The surface that this binder covers is formed by two helical stretches, and the loops that follow them, in a glycosyltransferase family 2 protein from Porphyromonas somerae. It mixes exposed tyrosine rings and aliphatic side chains with acidic and amide groups. The binder is a nanobody of 121 residues, numbered sequentially along the chain. All structures and binding outcomes described here are computed, and none comes from an assay.

The target sequence, possibly one domain of the protein, is: MVKSTNRMNTTKLLSIIIPAYNVAPYIGKCLDSCLNQDIPHEHYEIIVVDDGSKDDTALVVKQYCNEYPNISYHYQETVAHSSLGVLV

The starting design is: QVQLVESGGRLVQTGGSLRLSCAASGDISSSRTMGWFRQAPGKEREFVAAIRLRGGFTYYADSVAGRFTISRDNAKNTVALQMNSLKPEDTAIYYCAAGVLPFSEESYRYWGQGTQVTVSS

The two are predicted to dock like this:
Amino acid sequence: MVKSTNRMNTTKLLSIIIPAYNVAPYIGKCLDSCLNQDIPHEHYEIIVVDDGSKDDTALVVKQYCNEYPNISYHYQETVAHSSLGVLV
Amino acid sequence: QVQLVESGGRLVQTGGSLRLSCAASGDISSSRTMGWFRQAPGKEREFVAAIRLRGGFTYYADSVAGRFTISRDNAKNTVALQMNSLKPEDTAIYYCAAGVLPFSEESYRYWGQGTQVTVSS
């Protein structure tokens, strides 16, 4: 019986990490470039990290997520400094 | 055999409106997006607008956002470009295309012959 060492039957993962802030006009072009590869999409992932955009960035990225399972979207609000960020 | 045929290009005055239409014949089931590109004399062809065939989400170039509207007509393989508040800078040959990625011109496999839009001062 094949054991847990069969990590090699998973696809090789390349992670493309895209920091995003108010880039609604540009993010679609960026995602298209990342998707326009000769590599099957199941062999890599695209991770968009939204640093608190106020424009339509999230809306644009989510349309891509609906079409491409290898894209994920993570929203976070970047706080320059708040007491919340300094936990005991 | 896939064919894309544009129609509706003509001369129009600044501030005017024009509606372009694109009819696709044949099997475009490999496409996820239909869109419009344009090429002015002496310039590279540029993206104008696109619509996803599933869900109908739309994309626009900054230069046309708020003035142009891409939509699908009642016929499933027909897209239209409503062009309002036209400017002389909008003068170009407008091409209909079908492909996969909205902004990646190279992902568009099928192209029409183009229709001339001229916006006079």

Initially, the binder's CDR3 lies against target residues G28, K29, D32, L35 and N36 and reaches Y64 and Y68. CDR1 and CDR2 address the stretch from L59 to Y68, with arginines gathered around the target's E67. Each step mutates the best design so far, the incumbent, and is judged against it.

The first step, F57H, replaces a CDR2 phenylalanine that rests on the target's L59, V60 and Q63. Binding-wise, the variant is predicted to be severely impaired. It cannot be placed reliably on the target, perhaps because a smaller, more polar ring covers this largely aliphatic patch poorly in the present setting.

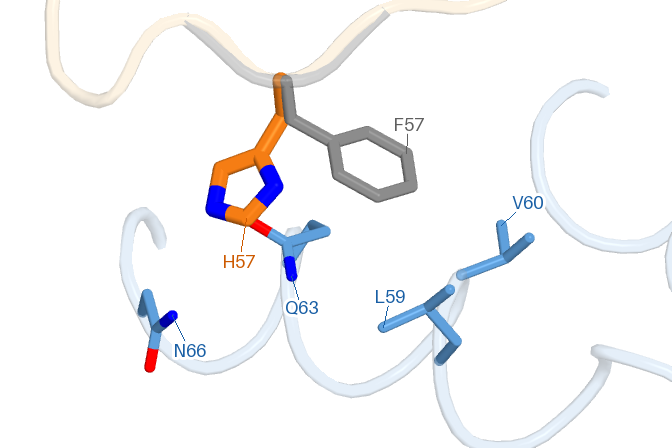
F57H, overlaid on the earlier pose near target L59, V60, Q63 and N66, with the old side chain gray, the new one orange and target residues blue. Here and below, any dashes link polar atoms that lie close in one sampled model; the text counts only contacts that most of the models share.

R32H+R54Y changes two arginines that form salt bridges with target E67. Binder R32, in CDR1, also hydrogen-bonds to the E67 backbone and touches Y68, while R54, in CDR2, bonds to the backbone of N66. By the model's reckoning, the variant is a far weaker binder than the incumbent. No dependable pose emerges. Withdrawing so much positive charge from E67 is a plausible cause, though the mutations cannot be separated.

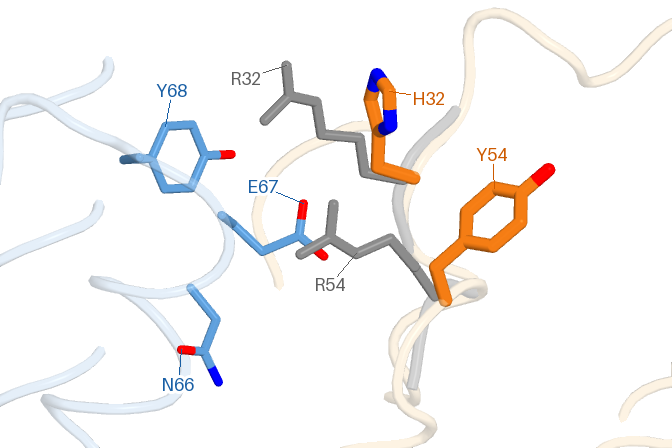
R32H+R54Y, overlaid on the earlier pose beside target N66, E67 and Y68.

Y59G removes the CDR2 side chain that lies against target Y64. What it produces, in the prediction, is much weaker binding. The pose becomes uncertain, presumably because glycine offers Y64 no surface and may also loosen the binder's backbone.

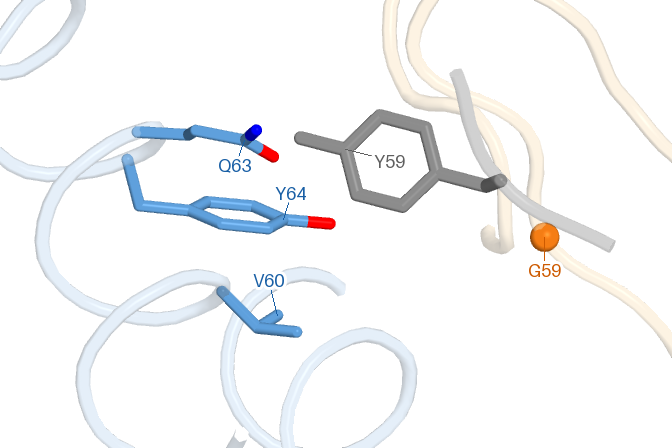
Y59G, with target V60, Q63 and Y64.

F57M+S104W pairs a change at the ring covering target L59, V60 and Q63 with one at CDR3's S104, which makes a backbone hydrogen bond with target D32. Per the model, the pair probably lowers affinity greatly. No binding mode is well defined. Methionine may fit less snugly, or tryptophan may crowd the loop.

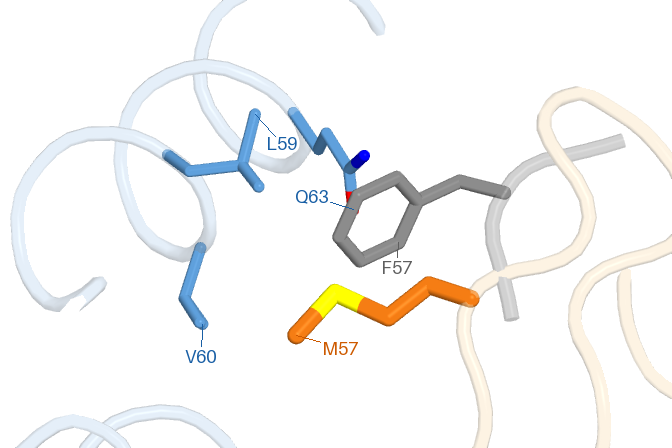
F57M, with target L59, V60 and Q63.

E106D shortens a CDR3 acid that hydrogen-bonds to target N36. Binding-wise, the variant is predicted to be improved, and it becomes the incumbent. D106 keeps the bond, while binder P102 loses contact with target Y64. The contacts do not explain the gain, although a shorter side chain may cost less to immobilize.

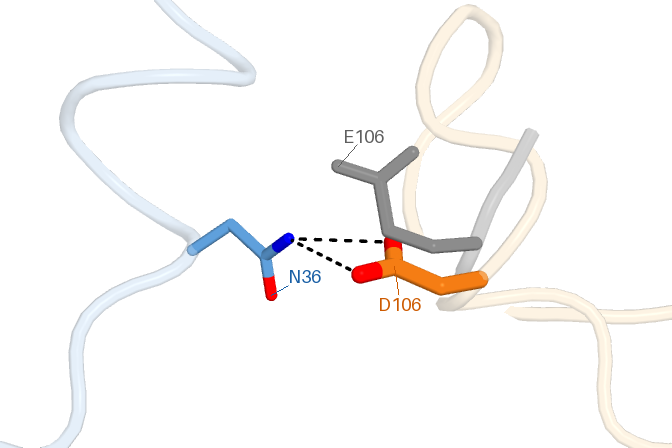
E106D, with target N36.

F57N puts a small amide in place of the ring on target L59, V60 and Q63. By the model's reckoning, this variant binds far more weakly than the incumbent. Its placement is unresolved, which suggests that, with the neighbouring residues as they stand, the lost hydrophobic cover goes uncompensated.

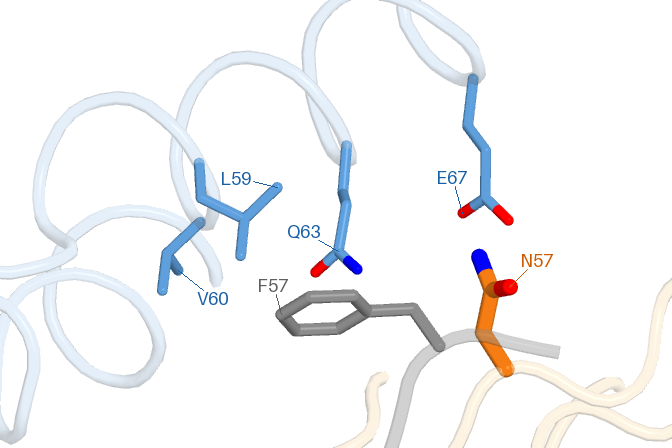
F57N, with target L59, V60, Q63 and E67.

R32K+V100D alters the arginine that engages target E67 and Y68, along with a CDR3 valine that only grazes Y68. What the pair produces is tighter predicted binding, and both mutations are carried forward. K32 rests against E67 and Y68 without the former salt bridge or hydrogen bond. D100 lies against Y68 and hydrogen-bonds to it, in part through backbone. Elsewhere, binder P102 regains Y64 and R52 loses a contact with Q63. The new bonding to Y68 may outweigh the losses, but neither mutation is tested alone.

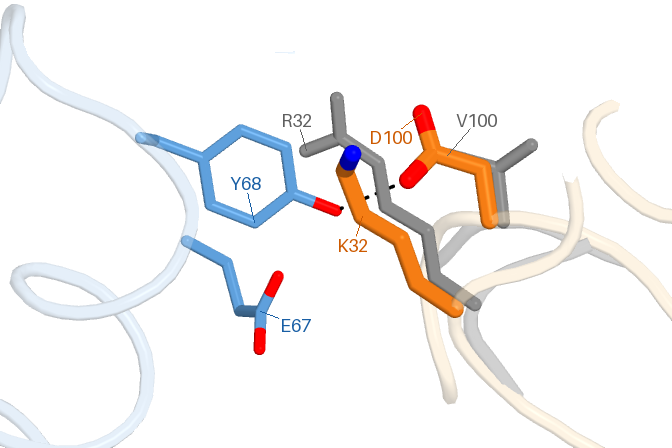
R32K+V100D, with target E67 and Y68.

R54Q neutralizes the CDR2 arginine that bridges to target E67 and bonds to the N66 backbone. Per the model, it probably lowers affinity. Q54 merely brushes E67, so arginine's charge and reach both appear useful here.

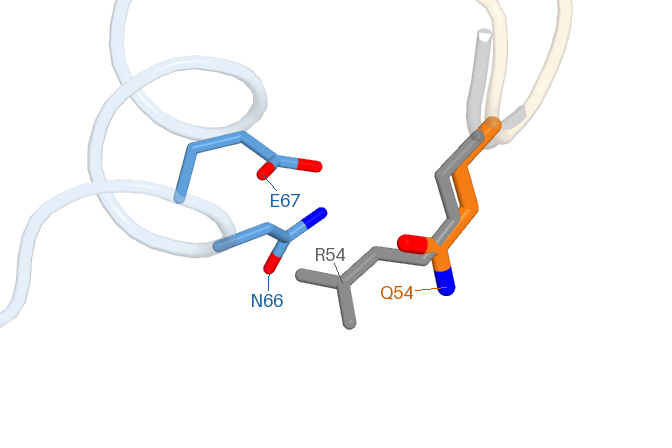
R54Q, with target N66 and E67.

K32E reverses the charge of the binder residue lying against target E67 and Y68. Binding-wise, the computed result is a heavily impaired variant. No convincing complex forms, consistent with repulsion between the new carboxylate and E67.

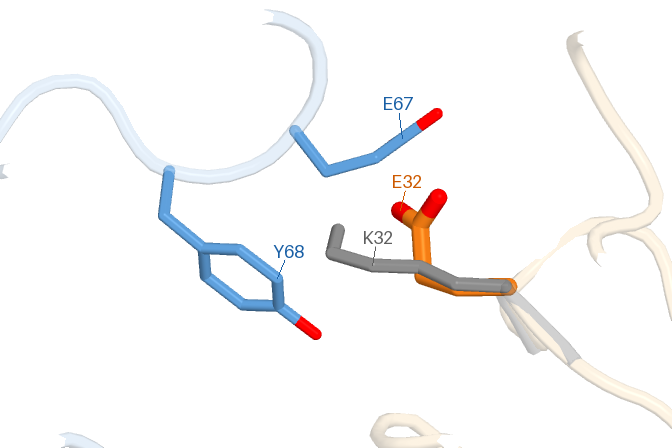
K32E, overlaid on the earlier pose beside target E67 and Y68.

F103L+D106N changes two CDR3 residues. F103 covers target G28, K29 and D32 and makes a backbone hydrogen bond with D32, while D106 bonds to N36. By the model's reckoning, the variant is a much weaker binder than the incumbent. L103 scarcely reaches N36, N106 holds no stable contact, and the binder shifts. Its R52 now meets target D32 and Y64, F57 leaves L59 and Q63 for G28, and Y59 leaves Y64. The flat ring at 103 may set the binder's position, though the lost charge at 106 could also matter.

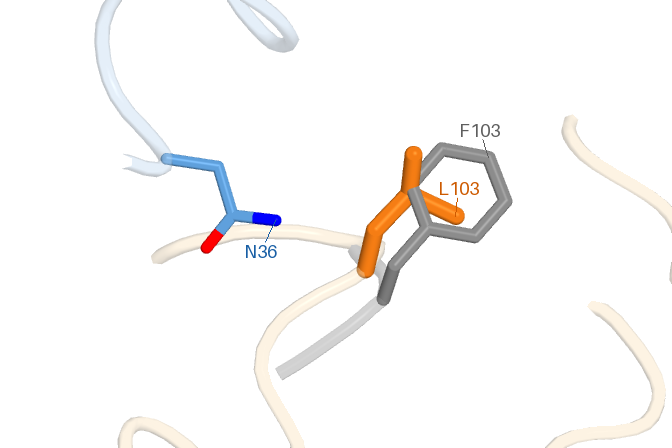
F103L near target N36, with the old binder overlaid on the new pose.

F57N returns, now in the incumbent carrying K32 and D100, again removing the ring from target L59, V60 and Q63. What it produces in the model is far weaker binding. The pose is again indeterminate, so the changes around Y68 apparently do not make up for the ring.

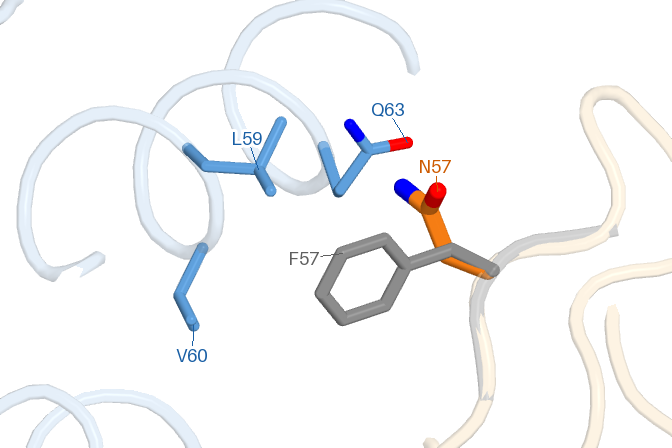
F57N, overlaid on the earlier pose beside target L59, V60 and Q63.

L101N replaces a CDR3 leucine nestled among target D32, L35, N36 and Y68. Per the model, it probably reduces affinity sharply. The binder finds no settled position, likely because an amide is costly to bury against L35 and Y68.

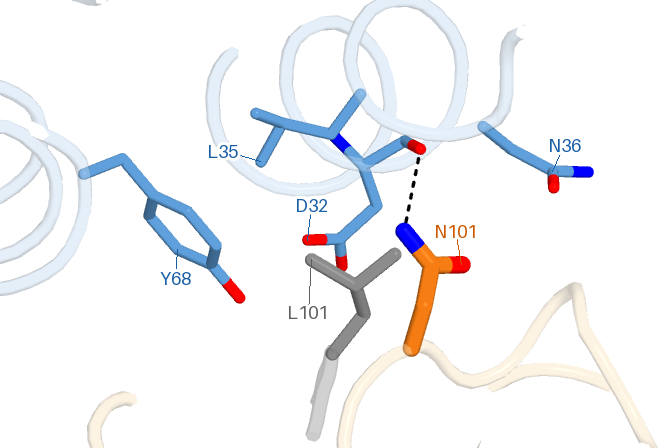
L101N, with target D32, L35, N36 and Y68.

Y59F+D100E removes the hydroxyl from the ring on target Y64 and lengthens the acid bonded to Y68. Binding-wise, the variant is expected to be impaired. Both new residues keep their predecessors' contacts, but binder S104 loses its backbone bond with target D32. The longer acid may nudge CDR3, although the missing hydroxyl could equally be responsible.

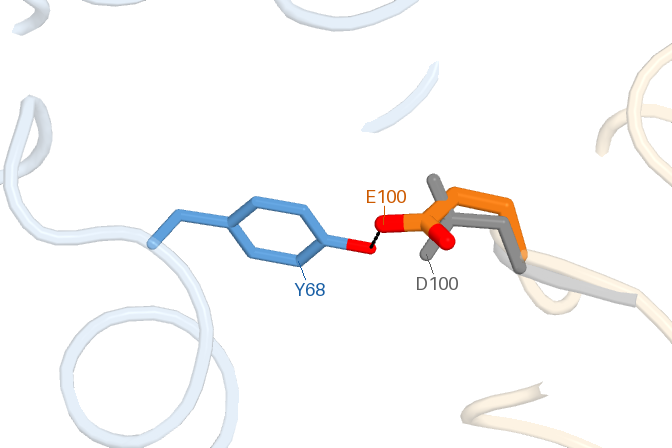
D100E, with target Y68.

F57L+L101N changes both the ring on target L59, V60 and Q63 and the leucine among D32, L35, N36 and Y68. By the model's reckoning, the variant falls far below the incumbent. It lacks a trustworthy pose, but since L101N alone does the same, little can be inferred about leucine at 57.

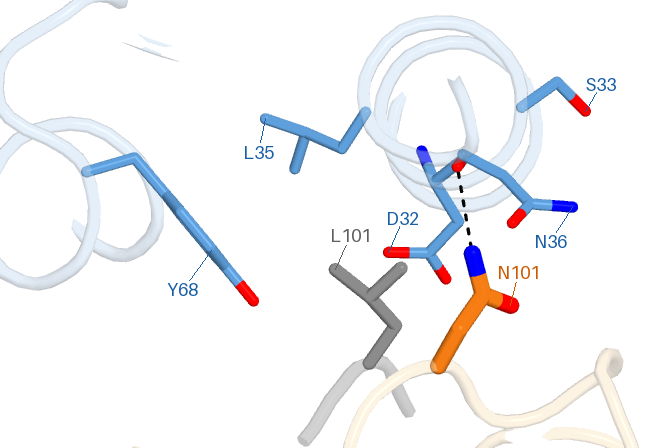
L101N, with target D32, S33, L35, N36 and Y68.

R52E+R54Y replaces two CDR2 arginines, R52 lying against target E67 and R54 bonded to E67 and N66. What this produces is much weaker modelled binding. No clear pose remains, plausibly because E67 both loses its salt bridge and gains an acidic neighbour.

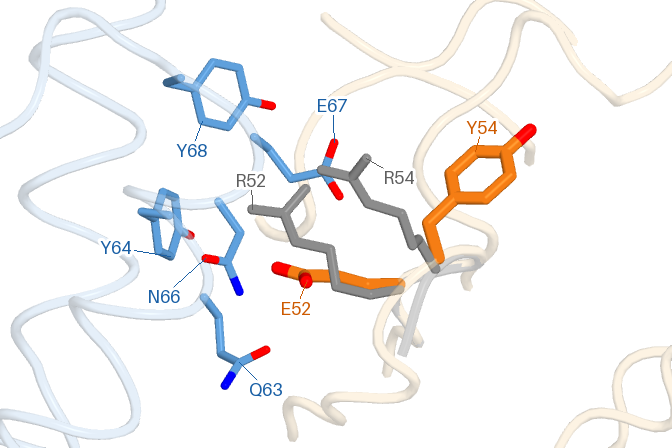
R52E+R54Y, overlaid on the earlier pose beside target Q63, Y64, N66, E67 and Y68.

R52F+F57N exchanges the arginine against target E67 for a ring, and the ring on L59, V60 and Q63 for an amide. Per the model, the pair probably boosts affinity, and it becomes the incumbent. F52 lies against Y64, E67 and Y68, while N57 touches and hydrogen-bonds to Q63. Binder Y59 also bonds to Q63, G55 gains a backbone bond with E67, and K32 trades packing on E67 for a bond to its backbone. D100 retains only its backbone bond with Y68. Since F57N alone fares so poorly in the same background, F52 appears to supply the hydrophobic contact that makes asparagine acceptable. Whether N57 itself adds anything remains open, as R52F is not tested alone.

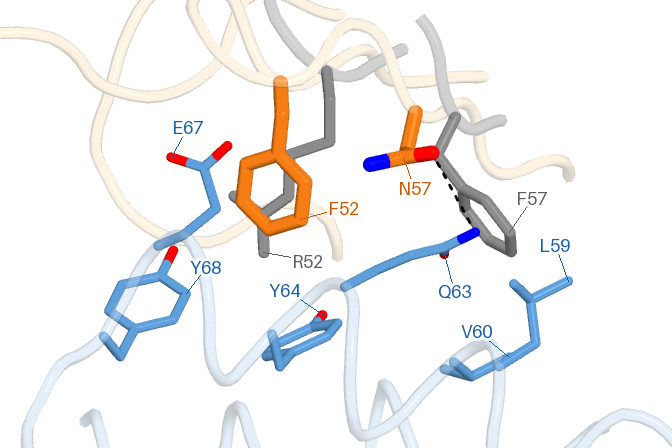
R52F+F57N, with target L59, V60, Q63, Y64, E67 and Y68.

This design, carrying R32K+R52F+F57N+V100D+E106D, is the best overall, with a confidently modelled interface and far better predicted binding than the start.

Its sequence is: QVQLVESGGRLVQTGGSLRLSCAASGDISSSKTMGWFRQAPGKEREFVAAIFLRGGNTYYADSVAGRFTISRDNAKNTVALQMNSLKPEDTAIYYCAAGDLPFSEDSYRYWGQGTQVTVSS

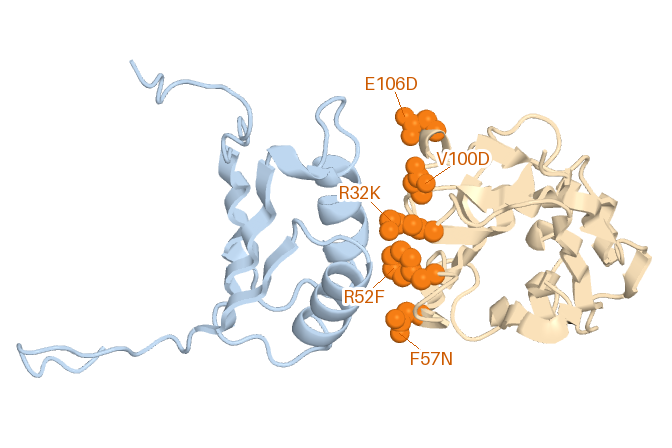
The final complex, with the target pale blue, the binder pale orange and side chains that differ from the start as orange spheres.

The predictions favor a binder with hydrophobic anchors on both helical stretches. In CDR3, these are leucine at 101, against target L35 and Y68, and probably phenylalanine at 103, over G28, K29 and D32. In CDR2, they are tyrosine at 59, against Y64, and a phenylalanine at either 57 or 52, the best design placing it at 52 with asparagine at 57 facing Q63. Around these anchors, the predictions favor arginine at 54 for target E67, a basic residue at 32, and short acids at 100 and 106 for Y68 and N36, with serine retained at 104 beside D32. They disfavor acids next to E67, loss of charge at 54, a polar residue at 101, glycine at 59, and removal of the ring at 57 unless a neighbouring position supplies one.